The target is an FHA domain protein from Butyrivibrio crossotus.

Target sequence: MDSESLNKRGYIEGIRGVYAGYIIELEQGEQLIIGSSGSEANLVIRSDNVSSMHCVITCNGIVGSYIVTDFSKEGTYLSDGTRLSYGNPAIVPANTIVYIGDIENAFKVR

Starting nanobody, numbered sequentially along the chain: QVQLQESGGGLVQAGGSLRLSCAASGNTSSIYSRGWYRQAPGKEREFVASILRNGLIIYADSVKGRFTISRDNAKNTVYLQMNSLKPEDTAVYYCAVSTRLDLPPRESDYYWGQGTQVTVSS

The predicted pose of the binder on its target:
């Protein structure tokens, strides 16, 4: 791992749902907070299957690596069907698809 | 209640750069997102980039890596730096602001600028 790789920003691609086709840019230390309430989330999905504060995604400073933490009732799921444990940060590698509540709201961490 | 003044468009050769500016005035304290859309002849208006009040930045996949959105909060101005321009980037570029934080970056419920022409020749 070279020093330039340590400074890369995170990119989260909308795959399905209202952000499909969009790329969200994250700097180190920046939190993407996904949820149904604009007072609690900075990326809003209005859906009955999304908690007001559903999950938090950050870059962990290593190229191609993200930290995803679930805070939802409906679940945050990975593409292999795994449901993330509530409140427990998970290291998620690049190209993993993360589902917010159900399959209709999907993002790829790039 | 929000007025938008765009500038910076023009004619440029492929591979060149342009910087668009959009100054907002009026009731700017209610703005949640500032951004850019574009419309080429015969096509639907499409999202380019936005920056949210909290600083979160969103790009269309087609411009990621070539375009950079930034802001100057003191001037209520958003900028779009466009590098490595291609003929396919030719369009009228519209500044757009939204006052509702529960909306994704879409055309609905936006205040719009008058548009500025960007033409990229081969």
């Amino acid at each position: 791992m070279d020093s330039e790789s340590l400074n890369k920003r995170g990119y989260i691609e909308g795959i399905r749902g209202v952000y499909a086709g969009y790329i969200i840019e994250l700097e180190q230390g920046e939190q993407l907070i996904i949820g149904s309430s604009g007072s609690e989330a900075n990326l809003v999905i209005r859906s009955d299957n999304v908690s007001s504060m559903h999950c938090v995604i950050t870059c962990n400073g290593i190229v191609g690596s993200y930290i995803v933490t679930d805070f939802s009732k409906e679940g945050t799921y990975l593409s292999d069907g795994t449901r993330l444990s509530y409140g427990n940060p998970a290291i998620v590698p690049a190209n993993t698809i993360v589902y917010i509540g159900d399959i209709e709201n999907a993002f790829k961490v790039r | 209640q929000v007025q938008l003044q765009e500038s910076g468009g023009g004619l440029v050769q492929a591979g060149g750069s342009l910087r668009l500016s959009c100054a907002a005035s009026g009731n700017t304290s209610s703005i949640y997102s500032r951004g850019w859309y574009r419309q080429a002849p015969g096509k639907e208006r499409e999202f380019v980039a936005s920056i949210l009040r909290n600083g979160l930045i969103i790009y269309a996949d087609s411009v990621k890596g070539r375009f950079t959105i930034s802001r100057d909060n003191a001037k209520n101005t958003v900028y779009l730096q466009m590098n490595s321009l291609k003929p396919e980037d030719t369009a009228v570029y519209y500044c757009a602001v939204s006052t509702r934080l529960d909306l994704p970056p879409r055309e609905s419920d936006y205040y719009w600028g008058q548009g500025t022409q960007v033409t990229v020749s081969s």

All structures and binding outcomes here are computed predictions, not measurements.

## Variant 1: L52K+L56F

Given L52K+L56F, the model expected greatly diminished binding. In the binder's CDR2, Leu52 had only grazed the target's Asn42, while Leu56 lay against Ile24, Leu32 and Asn42. The variant could not be placed reliably on the target. The new charge or the bulky ring may have been responsible, but their effects could not be separated.

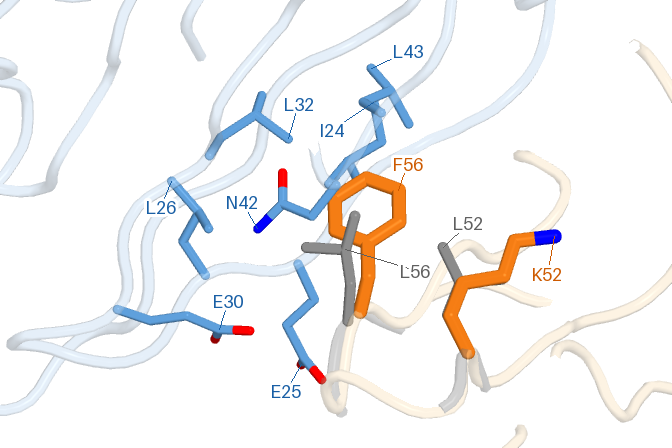
L52K+L56F laid onto the earlier pose near target Ile24, Leu32 and Asn42, with old side chains gray, new ones orange and target residues blue. These views use one predicted model apiece and draw its polar contacts as dashes; the text counts only contacts that most of the models share.

## Variant 2: I57K

I57K was predicted to come out ahead of the baseline. Ile57 in CDR2 had rested against the target's Glu25 and shared a backbone hydrogen bond with it. Lysine kept that bond and added a salt bridge to target Glu27, so a positive charge probably suited this acidic stretch. The binder's Asn54 also settled against target Asn42. This variant became the baseline.

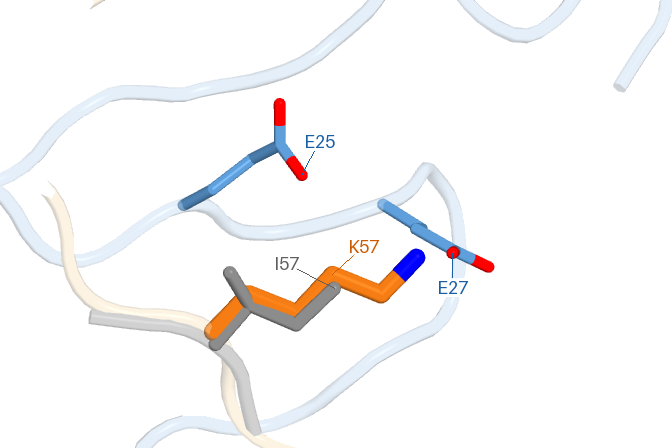
I57K with target Glu25 and Glu27.

## Variant 3: Y32R+G55I

Y32R+G55I was classed as strongly reducing predicted affinity. Tyr32 in CDR1 had hydrogen-bonded to the backbone of target Asn42, whereas arginine merely brushed Gly38. In CDR2, isoleucine leaned on target Glu30, which Gly55 had scarcely reached. The binder's Arg53 gained a backbone partner in Gly38, but Asn54 no longer nestled against Asn42. Losing either the tyrosine's bond or the glycine's backbone freedom could account for the drop.

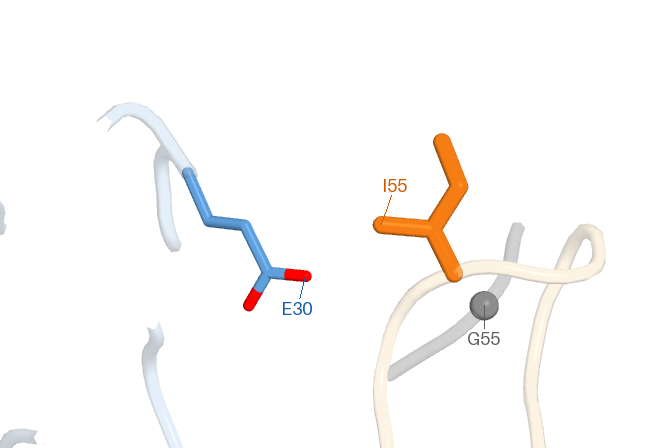
G55I with target Glu30.

## Variant 4: N54S

Relative to the baseline, N54S made the modelled interaction stronger. Asn54 in CDR2 had sat against the target's Asn42 and hydrogen-bonded to its backbone, while serine made only glancing contact. The contacts did not explain the gain, though a smaller polar residue may have fitted the loop more easily. Ser54 joined Lys57 in the baseline.

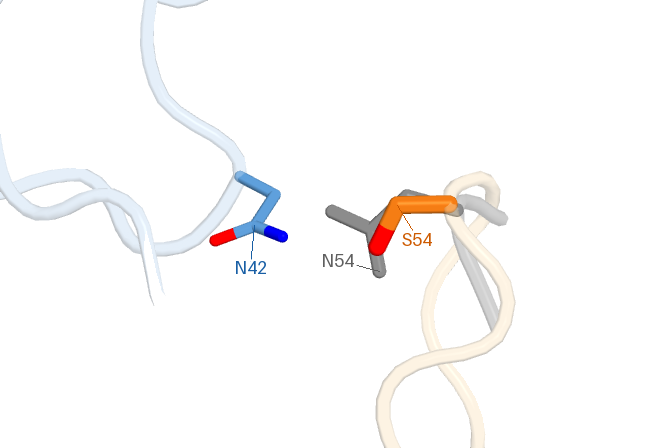
N54S with target Asn42.

## Variant 5: L56M+L101T

The prediction for L56M+L101T was reduced affinity. At binder position 56, methionine kept target Ile24 and Leu32 and reached Glu30, but gave up Asn42 and Leu43. In CDR3, threonine traded Leu101's contacts with target Gly38 and Val44 for a hydrogen bond to Arg46. The binder's Lys57 also lost its salt bridge. The polar gain apparently fell short of these losses, though neither swap could be singled out.

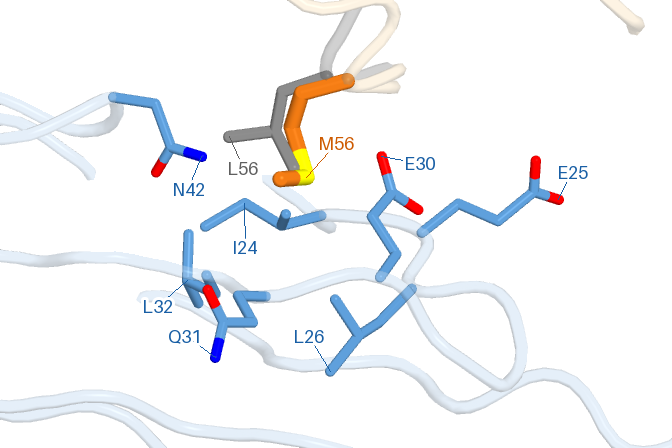
L56M with target Ile24, Glu30, Leu32 and Asn42.

## Variant 6: L56I

As for L56I, it was expected to bind the target about as well as the baseline. Isoleucine held on to target Leu32 and Asn42 but let go of Ile24 and Leu43, while the binder's Ser54 drew closer to Asn42. The patch seemed to accept either branched hydrophobic side chain. Leu56 stayed for now.

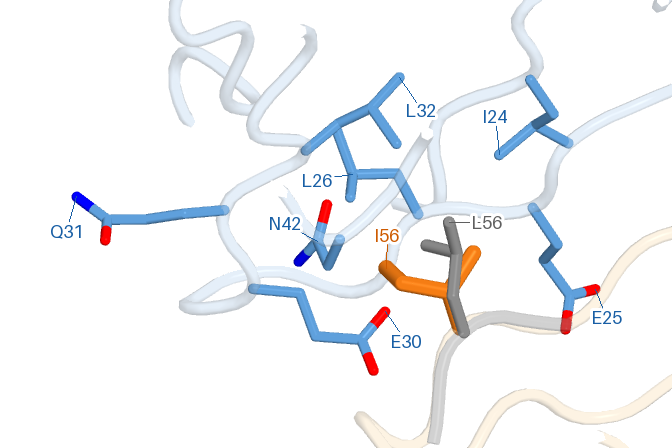
L56I with target Ile24, Leu32 and Asn42.

## Variant 7: I58Y

With I58Y, the model expected much poorer binding. Ile58 in CDR2 had lain across the target's Tyr22 and Ile24, and tyrosine met the same residues. The contacts therefore gave no explanation, but a large, rigid ring may have been hard to accommodate against this strand.

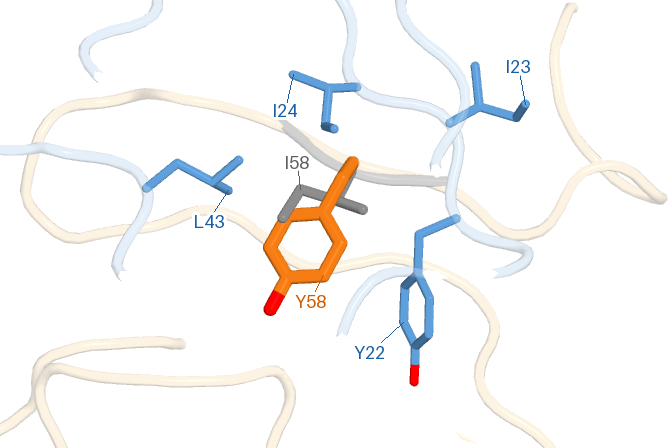
I58Y with target Tyr22 and Ile24.

## Variant 8: Y59L

Y59L was predicted to finish level with the baseline. Like Tyr59, leucine at this CDR2 position made a backbone hydrogen bond to target Ile23 and rested against Glu25. Elsewhere the binder lost its Tyr32 bond to Asn42, its Ile58 contact with Ile24 and its Leu103 contact with Tyr19, at no evident cost. The backbone pairing probably mattered more than the ring, and Tyr59 was retained.

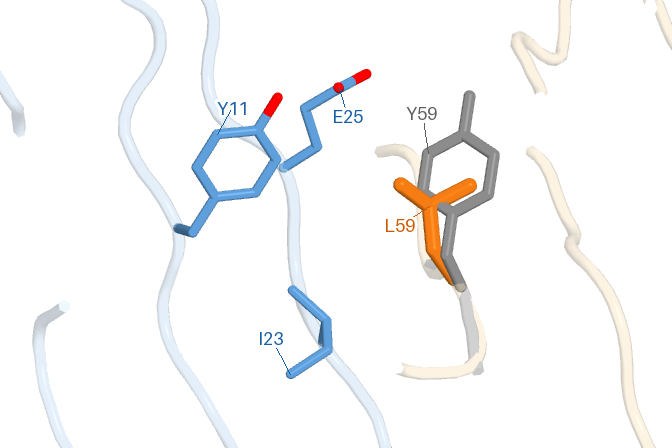
Y59L with target Ile23 and Glu25.

## Variant 9: L101V

L101V was classed as neutral for predicted affinity. Leu101 in CDR3 had covered the target's Gly38 and Val44, whereas the shorter valine only skimmed Val44. That suggested the leucine's extra reach contributed little. The swap was not carried forward.

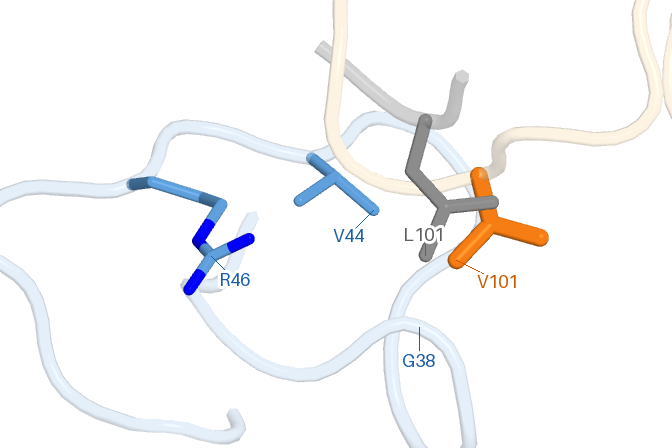
L101V with target Gly38, Val44 and Arg46.

## Variant 10: L56I+P105A

Against the baseline, L56I+P105A strengthened the modelled interaction. Ile56 kept target Leu32 and Asn42, exchanging Ile24 and Leu43 for Glu30. Neither Pro105 nor Ala105 in CDR3 held a lasting contact, but their neighbours changed: the binder's Pro104 left target Val18 and Tyr22, and Leu103 moved onto Tyr22. Ser54 also closed on target Asn42.

Since L56I alone had been neutral, the gain probably came from P105A or from the pairing, perhaps because removing a proline let CDR3 settle differently. Both swaps entered the baseline.

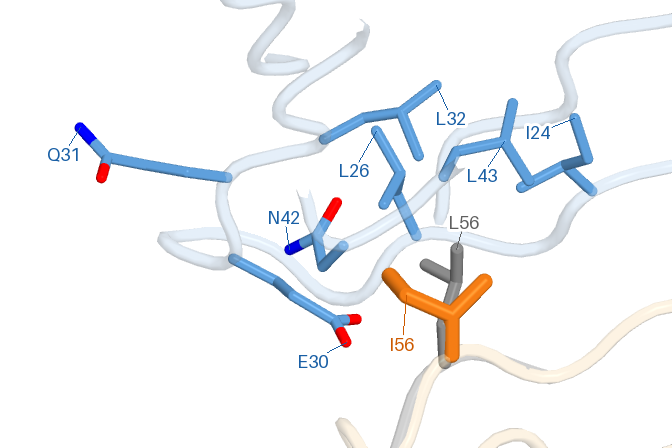
L56I with target Glu30, Leu32 and Asn42.

## Variant 11: P104V

P104V was marked as lowering computed affinity. Pro104 in CDR3 now had no persistent partner, and valine found one in the target's Val18. The binder's Asp102 also met target Val44, but Ile56 lost Asn42. The proline may have been worth more for shaping the loop than valine was for touching the target. The baseline stood.

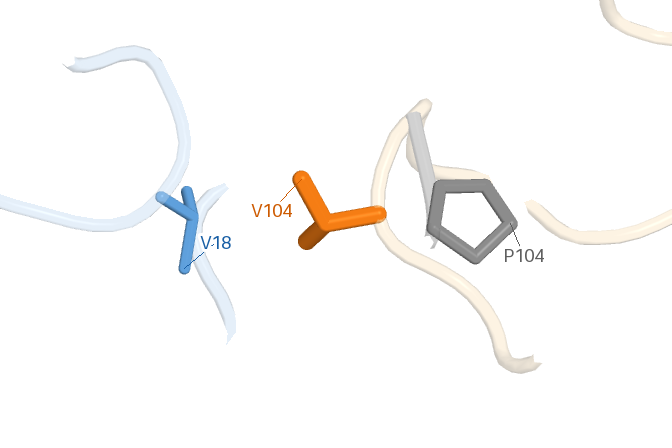
P104V with target Val18.

## Variant 12: R106H

The R106H variant was expected to bind much as the baseline did. Neither arginine nor histidine at this CDR3 position engaged the target consistently, which probably explained why giving up a full positive charge mattered so little. Arg106 remained.

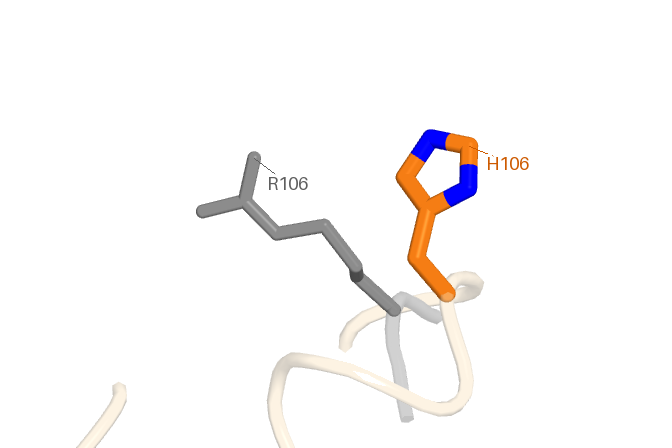
R106H, with no target residue close enough to be drawn.

## Variant 13: K57Y

Given K57Y, the model expected diminished binding. The backbone hydrogen bond to target Glu25 survived, while the binder's Ile56 lost Glu30. Lys57 showed no salt bridge in this baseline, yet it had now outperformed both isoleucine and tyrosine. A general attraction to the acidic Glu25 and Glu27 would fit both results.

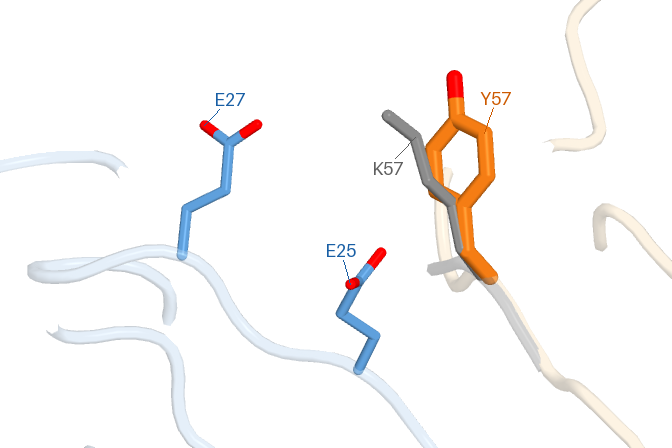
K57Y with target Glu25 and Glu27.

## Variant 14: L103Y

L103Y was predicted to fall behind the baseline. Leu103 in CDR3 had touched both Tyr19 and Tyr22 of the target. Tyrosine stayed against Tyr19 and added a hydrogen bond to it involving the backbone, and the binder's Pro104 reached Tyr19 too, but the contact with Tyr22 disappeared. Spanning both target rings with a compact hydrophobic side chain seemed the better arrangement.

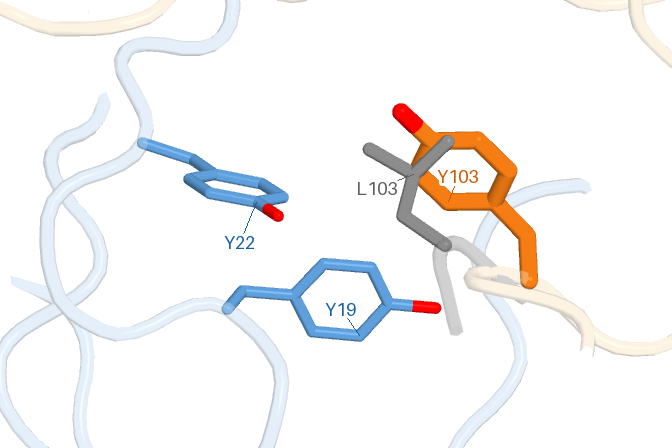
L103Y with target Tyr19 and Tyr22.

## Variant 15: P104V+R106H

P104V+R106H was classed as reducing predicted affinity. Unlike the proline, Val104 lay against target Tyr19 and Tyr22, while position 106 stayed disengaged. The binder's Asp102 gained a salt bridge to target Arg46, but Leu103 lost Tyr22 and Ile56 again lost Asn42. The single swaps pointed to P104V as the cause, since it had been unfavorable alone and R106H had been neutral.

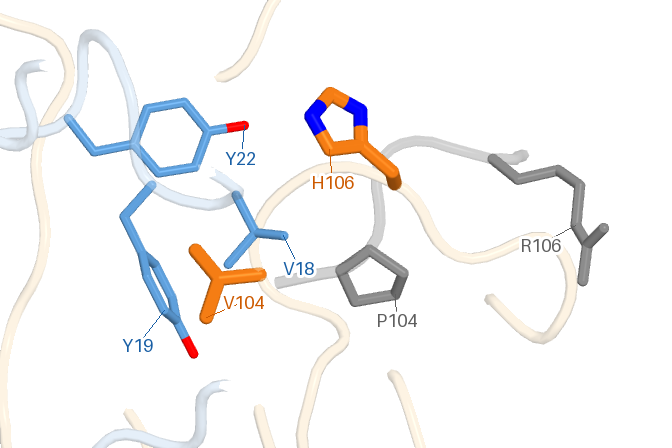
P104V+R106H near target Val18, Tyr19 and Tyr22, with the old binder laid onto the new pose.

## Variant 16: I58V+Y59F

Relative to the baseline, I58V+Y59F left the modelled interaction neither stronger nor weaker. Val58 kept target Tyr22 but no longer reached Ile24. Phe59 preserved the backbone bond to target Ile23 and the contact with Glu25, suggesting again that the tyrosine hydroxyl was dispensable. The binder's Asp102 met Tyr19 and Leu103 gained a hydrogen bond to Tyr22, while Ile56 lost Glu30. Neither swap was kept.

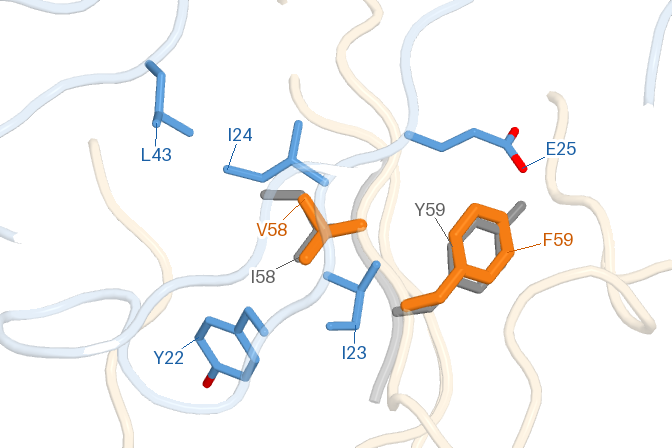
I58V+Y59F with target Tyr22, Ile23, Ile24 and Glu25.

## What the target wants

The best design was variant 10, carrying N54S+L56I+I57K+P105A. It had a confidently modelled interface and was predicted to bind far better than the starting nanobody.

Final sequence: QVQLQESGGGLVQAGGSLRLSCAASGNTSSIYSRGWYRQAPGKEREFVASILRSGIKIYADSVKGRFTISRDNAKNTVYLQMNSLKPEDTAVYYCAVSTRLDLPARESDYYWGQGTQVTVSS

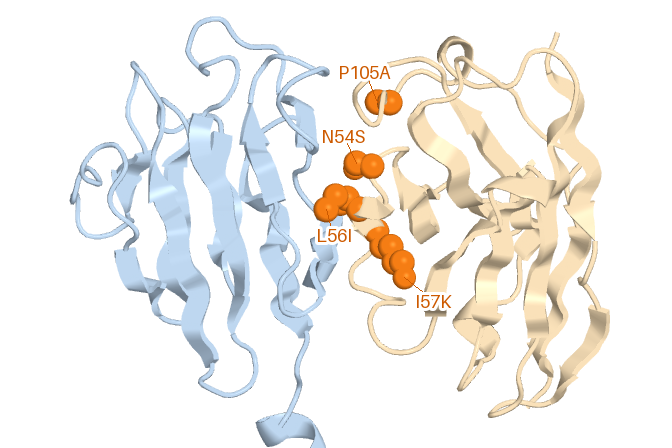
The final complex, with the target pale blue, the binder pale orange and the side chains that differ from the start as orange spheres.

The predictions favored a CDR2 paired with the target's strand, through backbone bonds from binder positions 57 and 59 to Glu25 and Ile23. Position 57 did best with lysine, while 59 tolerated tyrosine, leucine or phenylalanine. Branched aliphatic residues suited position 56, against target Leu32 and Asn42, and position 58, against Tyr22 and Ile24. Position 54 preferred a small serine, which in the final model bonded to the backbone of target Asn42.

In CDR3, the predictions favored Leu103 across target Tyr19 and Tyr22, followed by Pro104 and, alongside Ile56, Ala105. Position 101, near target Val44, accepted leucine or valine. The framework's Phe47 met target Tyr22, Asp61 formed a salt bridge to Arg110, and Lys64 lay against Tyr11 and Ile23, though none of these was varied.

The predictions argued against tyrosine at binder positions 57, 103 and especially 58, and against valine at 104. They also disfavored L52K+L56F, Y32R+G55I and L56M+L101T, although only as pairs.